Client: My target is the bleomycin resistance protein from Hyphomicrobiaceae: MRMTATPDFPFMRAMPVLDCSDMAATIAFWRDKLGFDGATWGEPPTFAIMQRGTASIAFALMPKNKVAVSRNWAAYLYVKDVDVLYAEYEALGVELPHPPETRVYNCREFVVDDPDGHIIAFGQVLNPDPLGPGLGNRVGRDRKTAPP

My starting minibinder is: SRDILKRYLRYVLEERYPNFPGQADRVNRVVAKVLGNDPEEVMDLYAEAIGEVDDPDDRRRIAKFAVHYAEKNGVPADRVLQ

Predicted structure:
């Protein structure tokens, strides 16, 4: 057991697993609109892992009436330059209800809804504290005004 | 807008995306959209960006984006020859 944490020990990265109702539509959205690459399993696919940089998100096929969608953020993806990423998504025709906004917890962020309505947040930490209170663990509207 | 595209290109070069045709299609769609789908503006941007980058691998990658765009849009690629 290490007395001081490193960014890659004991955990290297997380991969959330989300339900999806239409695997082809989900893969196309994440690949063509969000710039992720992926691998699929099954014929036709019932599971996919989508990656871009160090971010990974998996999708498990579910009947539409059983897809679990949170009213909070399903994931918060930390990005190097949120304004550049926003410009990329805008040019690719992603529906973007609001431009990036700087929050009281010193993150500049925007959200995107995927085809099932999963809310995905993309955020840039604006100070040298890369994890900020609450940014890595929770997704939801109640949290976006909450840090002390 | 040309400043955001310069930042975007540096971002793209840092990513080192392994699927070149997929990256090139995406990057060229972004650059073209921001520049009003004007092929002269796109090729001007790429030529300018090549002139501002010293790393030979980075210059070659930008040149490959420009050539990919030029081939798909039927325009000359000669101004990105540096």
């Amino acid at each position: 057991m290490r007395m001081t944490a490193t960014p890659d020990f004991p955990f290297m990265r997380a991969m959330p697993v989300l339900d999806c109702s239409d695997m082809a539509a989900t893969i196309a959205f994440w690949r063509d609109k969000l710039g992720f690459d992926g691998a699929t399993w099954g014929e036709p696919p019932t599971f996919a892992i989508m990656q871009r940089g160090t971010a990974s998100i998996a999708f498990a096929l579910m009947p539409k009436n059983k897809v679990a969608v949170s009213r909070n953020w399903a994931a918060y993806l930390y990005v190097k330059d949120v304004d550049v990423l926003y410009a990329e998504y805008e040019a690719l025709g992603v529906e973007l209800p609001h431009p990036p906004e700087t929050r009281v917890y010193n993150c500049r962020e925007f959200v995107v809804d995927d085809p099932d309505g999963h809310i995905i947040a993309f955020g840039q930490v604006l100070n040298p504290d890369p994890l900020g209170p609450g940014l890595g663990n929770r997704v939801g509207r109640d949290r976006k005004t909450a840090p002390p | 807008s040309r400043d955001i595209l310069k930042r975007y290109l540096r971002y793209v070069l840092e990513e080192r995306y392994p699927n070149f045709p997929g990256q090139a299609d995406r990057v060229n769609r972004v650059v073209a959209k921001v520049l009003g789908n004007d092929p002269e503006e796109v090729m001007d941007l790429y030529a300018e960006a090549i002139g501002e980058v010293d790393d030979p691998d980075d210059r070659r990658r930008i040149a490959k984006f420009a050539v990919h765009y030029a081939e798909k849009n039927g325009v000359p690629a000669d101004r990105v020859l540096q």

Consultant: All structures and outcomes here are computed, not measured.

Client: In the binder's second helix, R26 lies against target G35 and L92 and forms a salt bridge with E88, close to the target's like-charged R52. Does R26Y improve predicted binding?

Consultant: No, it makes predicted binding worse, and the complex cannot be reliably placed. Tyrosine has no positive charge to offer E88, which may be why.

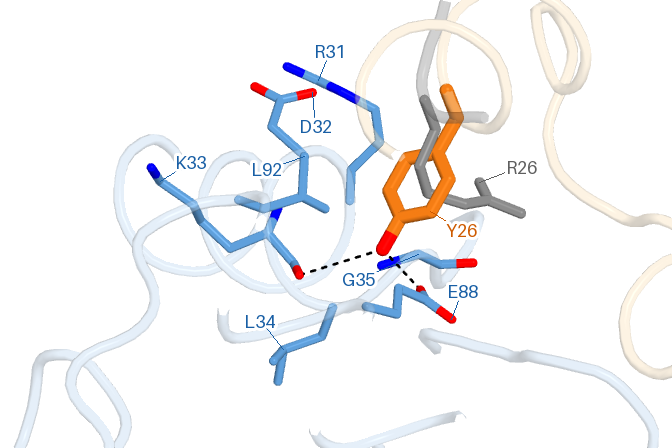
R26Y near target G35, E88 and L92, with the old side chain gray, the new one orange and target residues blue. Throughout, dashed lines are the polar contacts of just the one model drawn; the text counts only contacts that most of the models share.

Client: Binder R7, in the first helix, pairs with target D81 and rests on V84. How does R7N+R26V alter the modelled interaction?

Consultant: It is greatly diminished, with no dependable binding arrangement. Both replacements are shorter and neutral, so lost salt bridges are a plausible cause, though their effects cannot be separated.

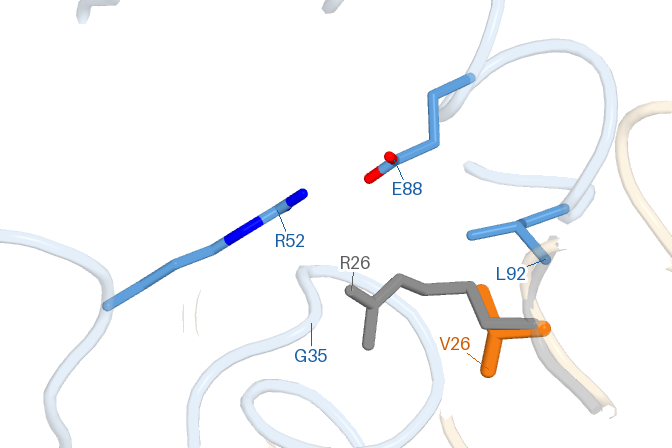
R26V, laid onto the earlier design's pose, near target G35, R52, E88 and L92.

Client: What does R26H do to predicted binding, given that arginine's link to target E88?

Consultant: It severely impairs it, again leaving the placement uncertain. Histidine is shorter and mostly uncharged. Together with tyrosine's result, this suggests the site needs arginine's reach and charge.

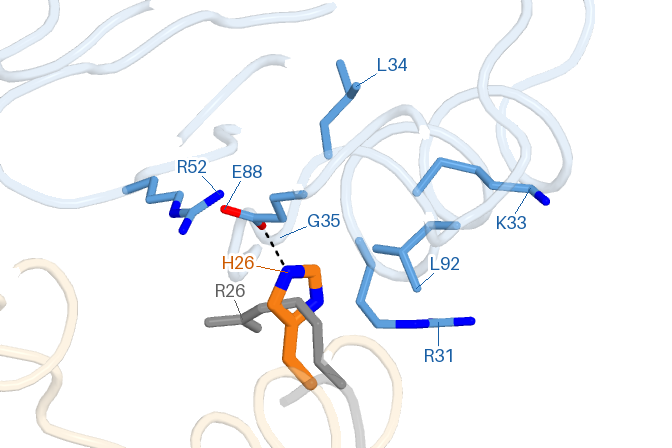
R26H near target G35, R52, E88 and L92.

Client: E15, in the binder's first helix, makes a salt bridge with target R52. Would ordering E15S give me a better binder?

Consultant: Yes, a better one is predicted, and it becomes the working design. Serine makes no lasting contact, but binder Y11 now reaches target K80, and binder R26 hydrogen-bonds to the backbone of target D32 and K33. Releasing the salt bridge may let the helices settle more favorably.

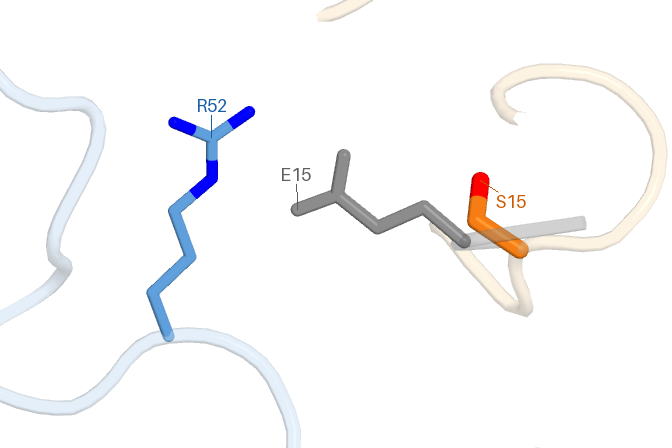
E15S beside target R52.

Client: Binder V30, in the second helix, touches target E88, A91 and L92, while G22 in that helix and P76 in a loop have no stable contacts. Does G22R+V30A+P76S improve predicted binding?

Consultant: Yes, and this is the new working design. Binder R22 forms a salt bridge with target D37, A30 touches only L92, and S76 stays clear. Binder Y8 also picks up a hydrogen bond to target E88. The added charge pair or reduced bulk could help, but no single replacement can be credited.

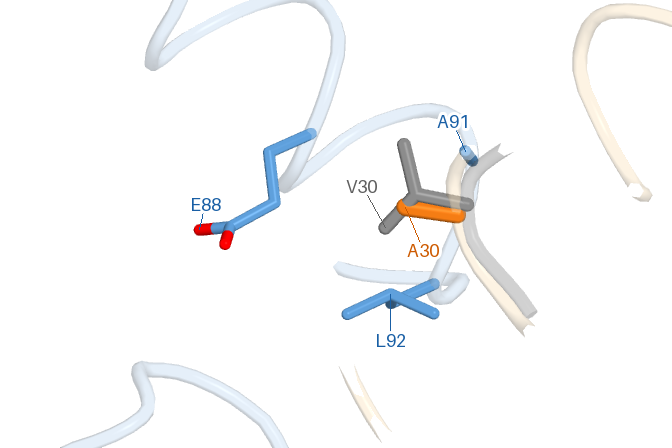
V30A near target E88, A91 and L92.

Client: Binder S15 has no persistent partner. How does S15E alter the modelled interaction?

Consultant: It is sharply diminished. The salt bridge with target R52 returns, while binder I4 loses touch with target D83. Glutamate here has now fared worse than serine in two backgrounds, so the bridge may hold the binder in a poorer position.

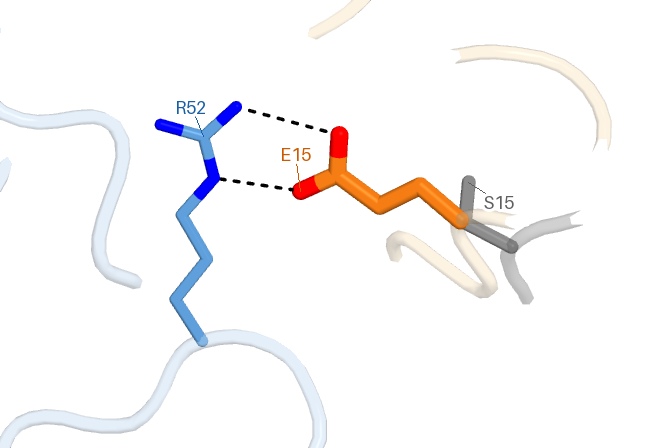
S15E beside target R52.

Client: In the binder's first helix, I4 contacts target D83, V84 and A87; in the second, V34 only grazes A91. What does I4L+V34I do to predicted binding?

Consultant: It enhances it, and both replacements enter the working design. L4 sits on target V84 and A87, I34 covers A87 and A91, and binder Y11 gains a hydrogen bond to target D81. The pair probably fits this nonpolar face of the target helix more snugly.

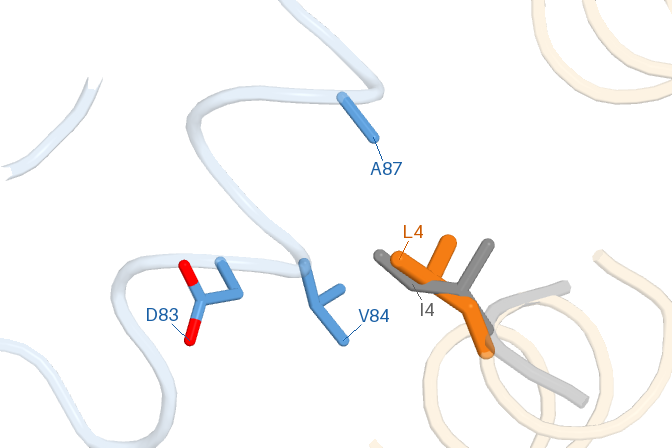
I4L near target D83, V84 and A87.

Client: Binder S15 is free, A30 meets target L92, and I34 covers A87 and A91. Would ordering S15E+A30V+I34V give me a better binder?

Consultant: No, a much worse one is predicted. E15 pairs with target R52 and V30 touches E88, A91 and L92, but V34 loses contact. Binder Y8, Y11 and loop residue Y17 lose hydrogen bonds to target E88, D81 and D37, respectively. Glutamate's earlier showing makes it a suspect, though the valines may contribute.

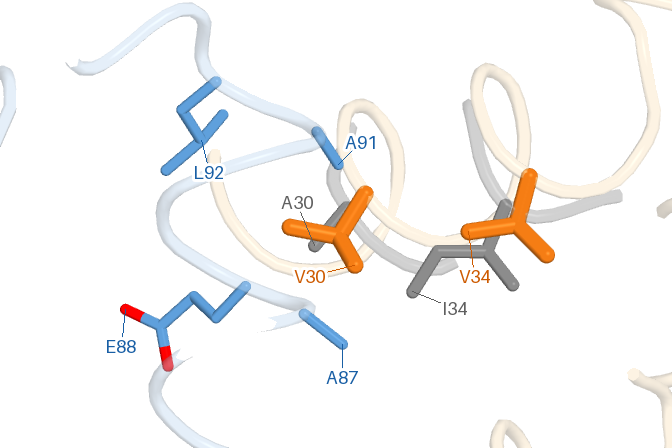
A30V+I34V near target A87, E88, A91 and L92.

Client: The binder's K33, in the second helix, rests on target A91. Does changing it along with the unpartnered S15, as S15G+K33R, improve predicted binding?

Consultant: No, it makes predicted binding worse. G15 finds no partner, and R33 adds a hydrogen bond to target A91's backbone. However, binder Y17 leaves target D37, and R22 loses a hydrogen bond to the backbone of target F36. Glycine might loosen the helix, but either replacement could be responsible.

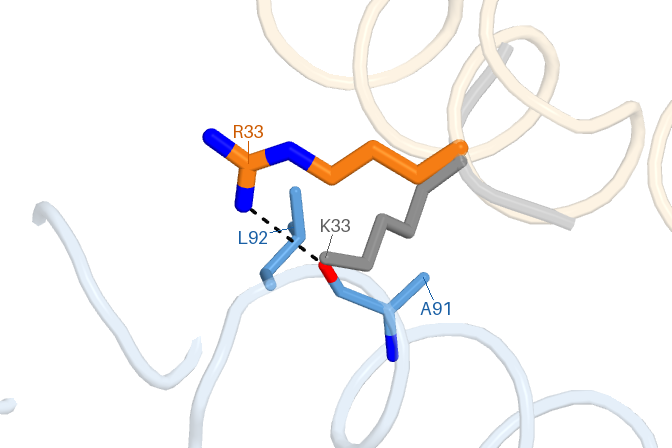
K33R near target A91 and L92.

Client: Binder R7, Y8 and Y11 all lie against target V84. R7 also pairs with D81, Y8 hydrogen-bonds to E88, and Y11 touches K80 and hydrogen-bonds to D81. How does R7N+Y8K+Y11E alter the modelled interaction?

Consultant: It is drastically diminished, and no trustworthy arrangement emerges. Together these replacements probably strip the cover from target V84 and put a negative charge beside D81.

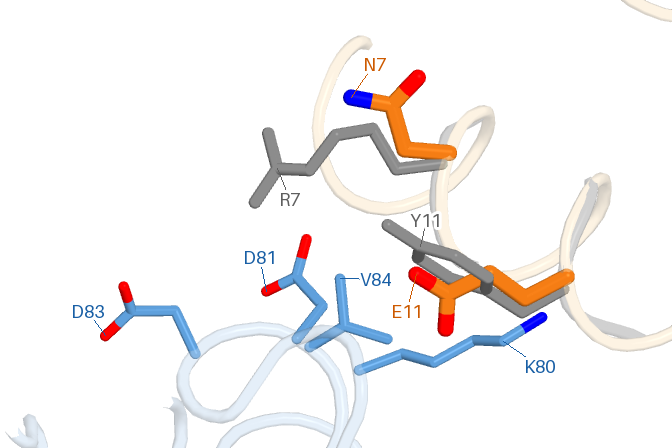
Y11E+R7N, laid onto the earlier design's pose, near target K80, D81, D83 and V84.

Client: With the binder's K33 still on target A91, what does K33R alone do to predicted binding?

Consultant: It impairs it. Arginine again touches A91 and hydrogen-bonds to its backbone, while binder Y11 loses its hydrogen bond to target D81. The bulkier tip may shift the binder, though the local contacts do not explain the decline.

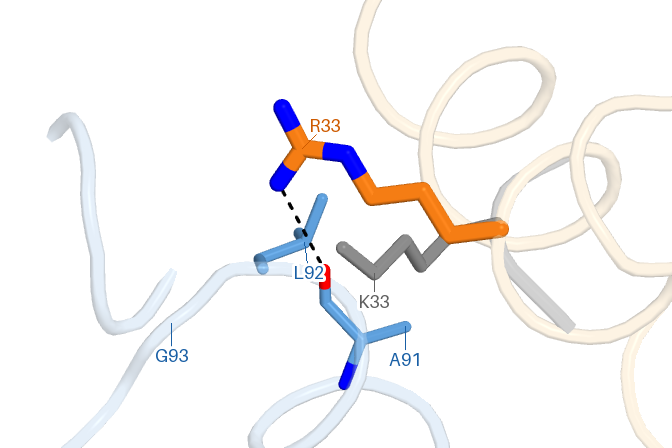
K33R near target A91, L92 and G93.

Client: Binder Y8 lies across target V84 and E88, hydrogen-bonding to the latter. Would ordering Y8W give me a better binder?

Consultant: No, a far worse one is expected, with no convincing fit to the target. Tryptophan is larger and lacks the hydroxyl, so being aromatic is apparently not enough.

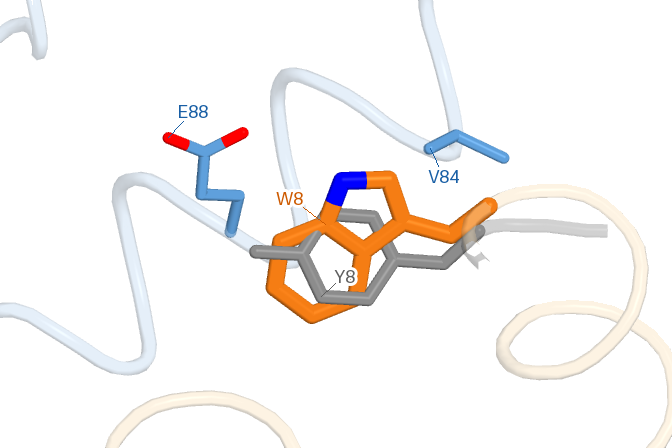
Y8W near target V84 and E88.

Client: Binder Y8 and Y11 share target V84 and hydrogen-bond to E88 and D81, respectively. Does Y8M+Y11M improve predicted binding?

Consultant: No, it makes predicted binding much worse. The methionines still touch all three residues, but without the hydrogen bonds or the contact with target K80. Binder Y17 and A30 also leave target D37 and L92. Flexible nonpolar chains seem poor substitutes for rigid rings tipped with hydroxyls.

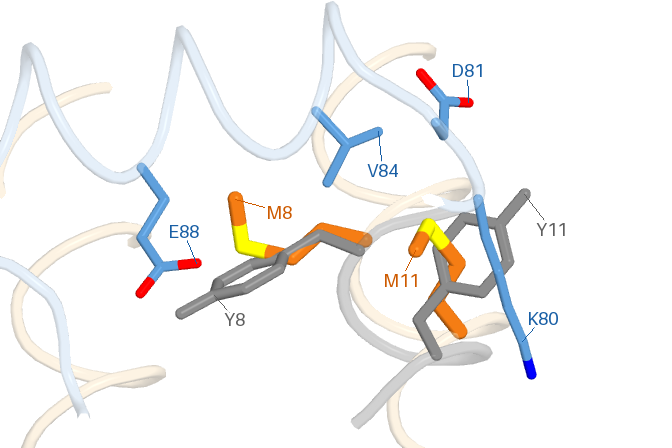
Y11M+Y8M near target K80, D81, V84 and E88.

Client: Binder R22 engages target D37 and the F36 backbone, while R29, further along that helix, leans on L92. How does R22M+R29W alter the modelled interaction?

Consultant: It is strongly diminished. W29 keeps target L92 and hydrogen-bonds to A91's backbone, but M22 holds nothing, and binder Y11 and Y17 lose their hydrogen bonds. Removing the charge facing target D37 is a likely cause, although tryptophan's bulk may also matter.

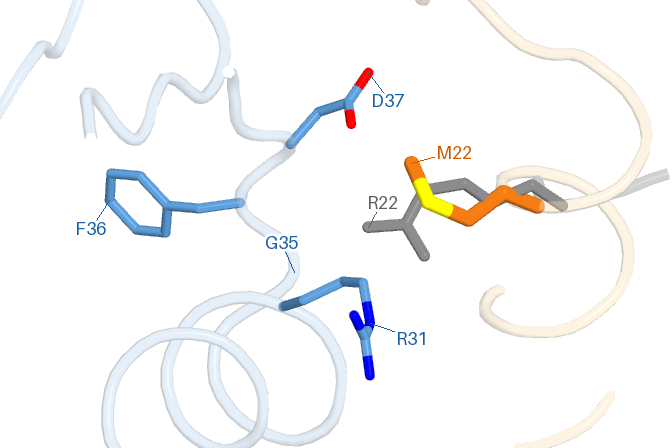
R22M near target R31, G35, F36 and D37.

Client: Binder S15 makes no contact, and I34 spans target A87 and A91. What does S15F+I34T do to predicted binding?

Consultant: It badly impairs it. F15 just brushes target G53, and T34 scarcely reaches A91. Binder Y11 and R22 lose hydrogen bonds to target D81 and F36. Smaller, polar threonine probably covers the alanines poorly, while phenylalanine adds bulk for little return.

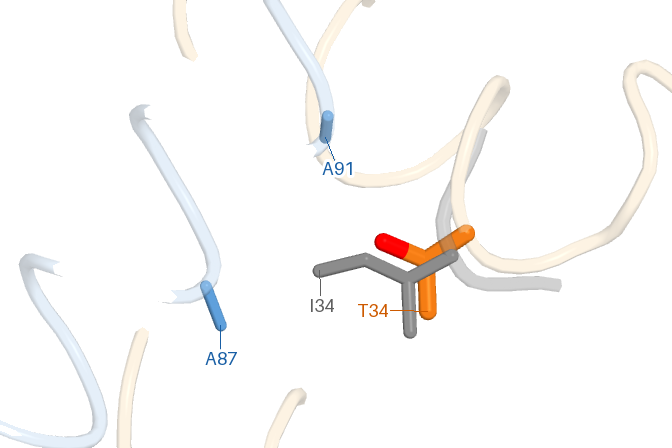
I34T near target A87 and A91.

Client: E14, in the binder's first helix, forms a salt bridge with target K80, A30 touches L92, and I34 sits on A87 and A91. Would ordering E14D+A30I+I34L give me a better binder?

Consultant: No, a much worse one is predicted. D14 loses target K80, I30 touches E88 as well as L92, and L34 keeps only A91. Binder Y8 and Y17 lose hydrogen bonds to target E88 and D37. Aspartate may be too short, and I30 may crowd Y8 away from E88, but neither effect is isolated.

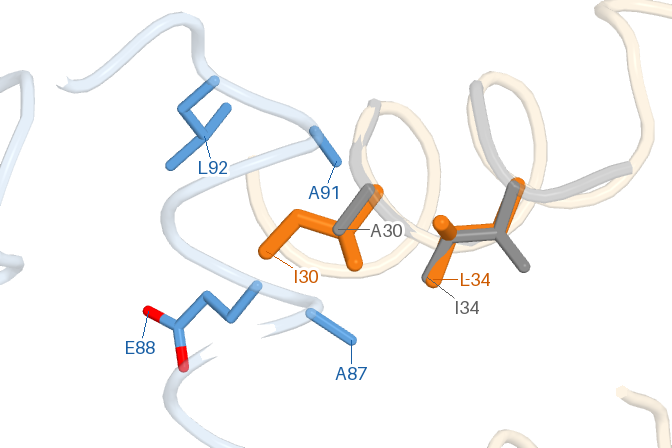
A30I+I34L near target A87, E88, A91 and L92.

Client: Which design is best overall?

Consultant: The working design, carrying I4L+E15S+G22R+V30A+V34I+P76S, has a confidently modelled interface and is predicted to bind far better than the start: SRDLLKRYLRYVLESRYPNFPRQADRVNRAVAKILGNDPEEVMDLYAEAIGEVDDPDDRRRIAKFAVHYAEKNGVSADRVLQ

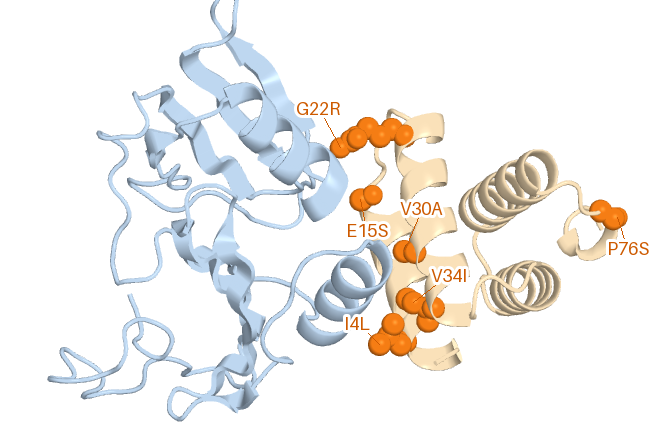
The final complex, with the target pale blue, the binder pale orange and side chains that differ from the start as orange spheres.

Client: What does this target want from a binder?

Consultant: The predictions favor nonpolar cover over target V84, A87, A91 and L92, bordered by polar partners. On the binder, that means L4 and I34 over the nonpolar patch, a small A30, and R29 and K33 resting on target L92 and A91. Binder Y8 and Y11 supply rings for target V84 and hydroxyls for E88 and D81, while Y17 meets D37.

They also favor long charged side chains: binder R7, R22 and R26 facing target D81, D37 and E88, and binder E14 facing target K80. Position 15 does best with serine. Several of these preferences come only from combined replacements, so they are less certain.

The predictions argue against tyrosine or histidine at binder position 26, tryptophan at 8, arginine at 33 and glutamate at 15. Those last two show that an extra hydrogen bond or salt bridge can come with weaker predicted binding overall.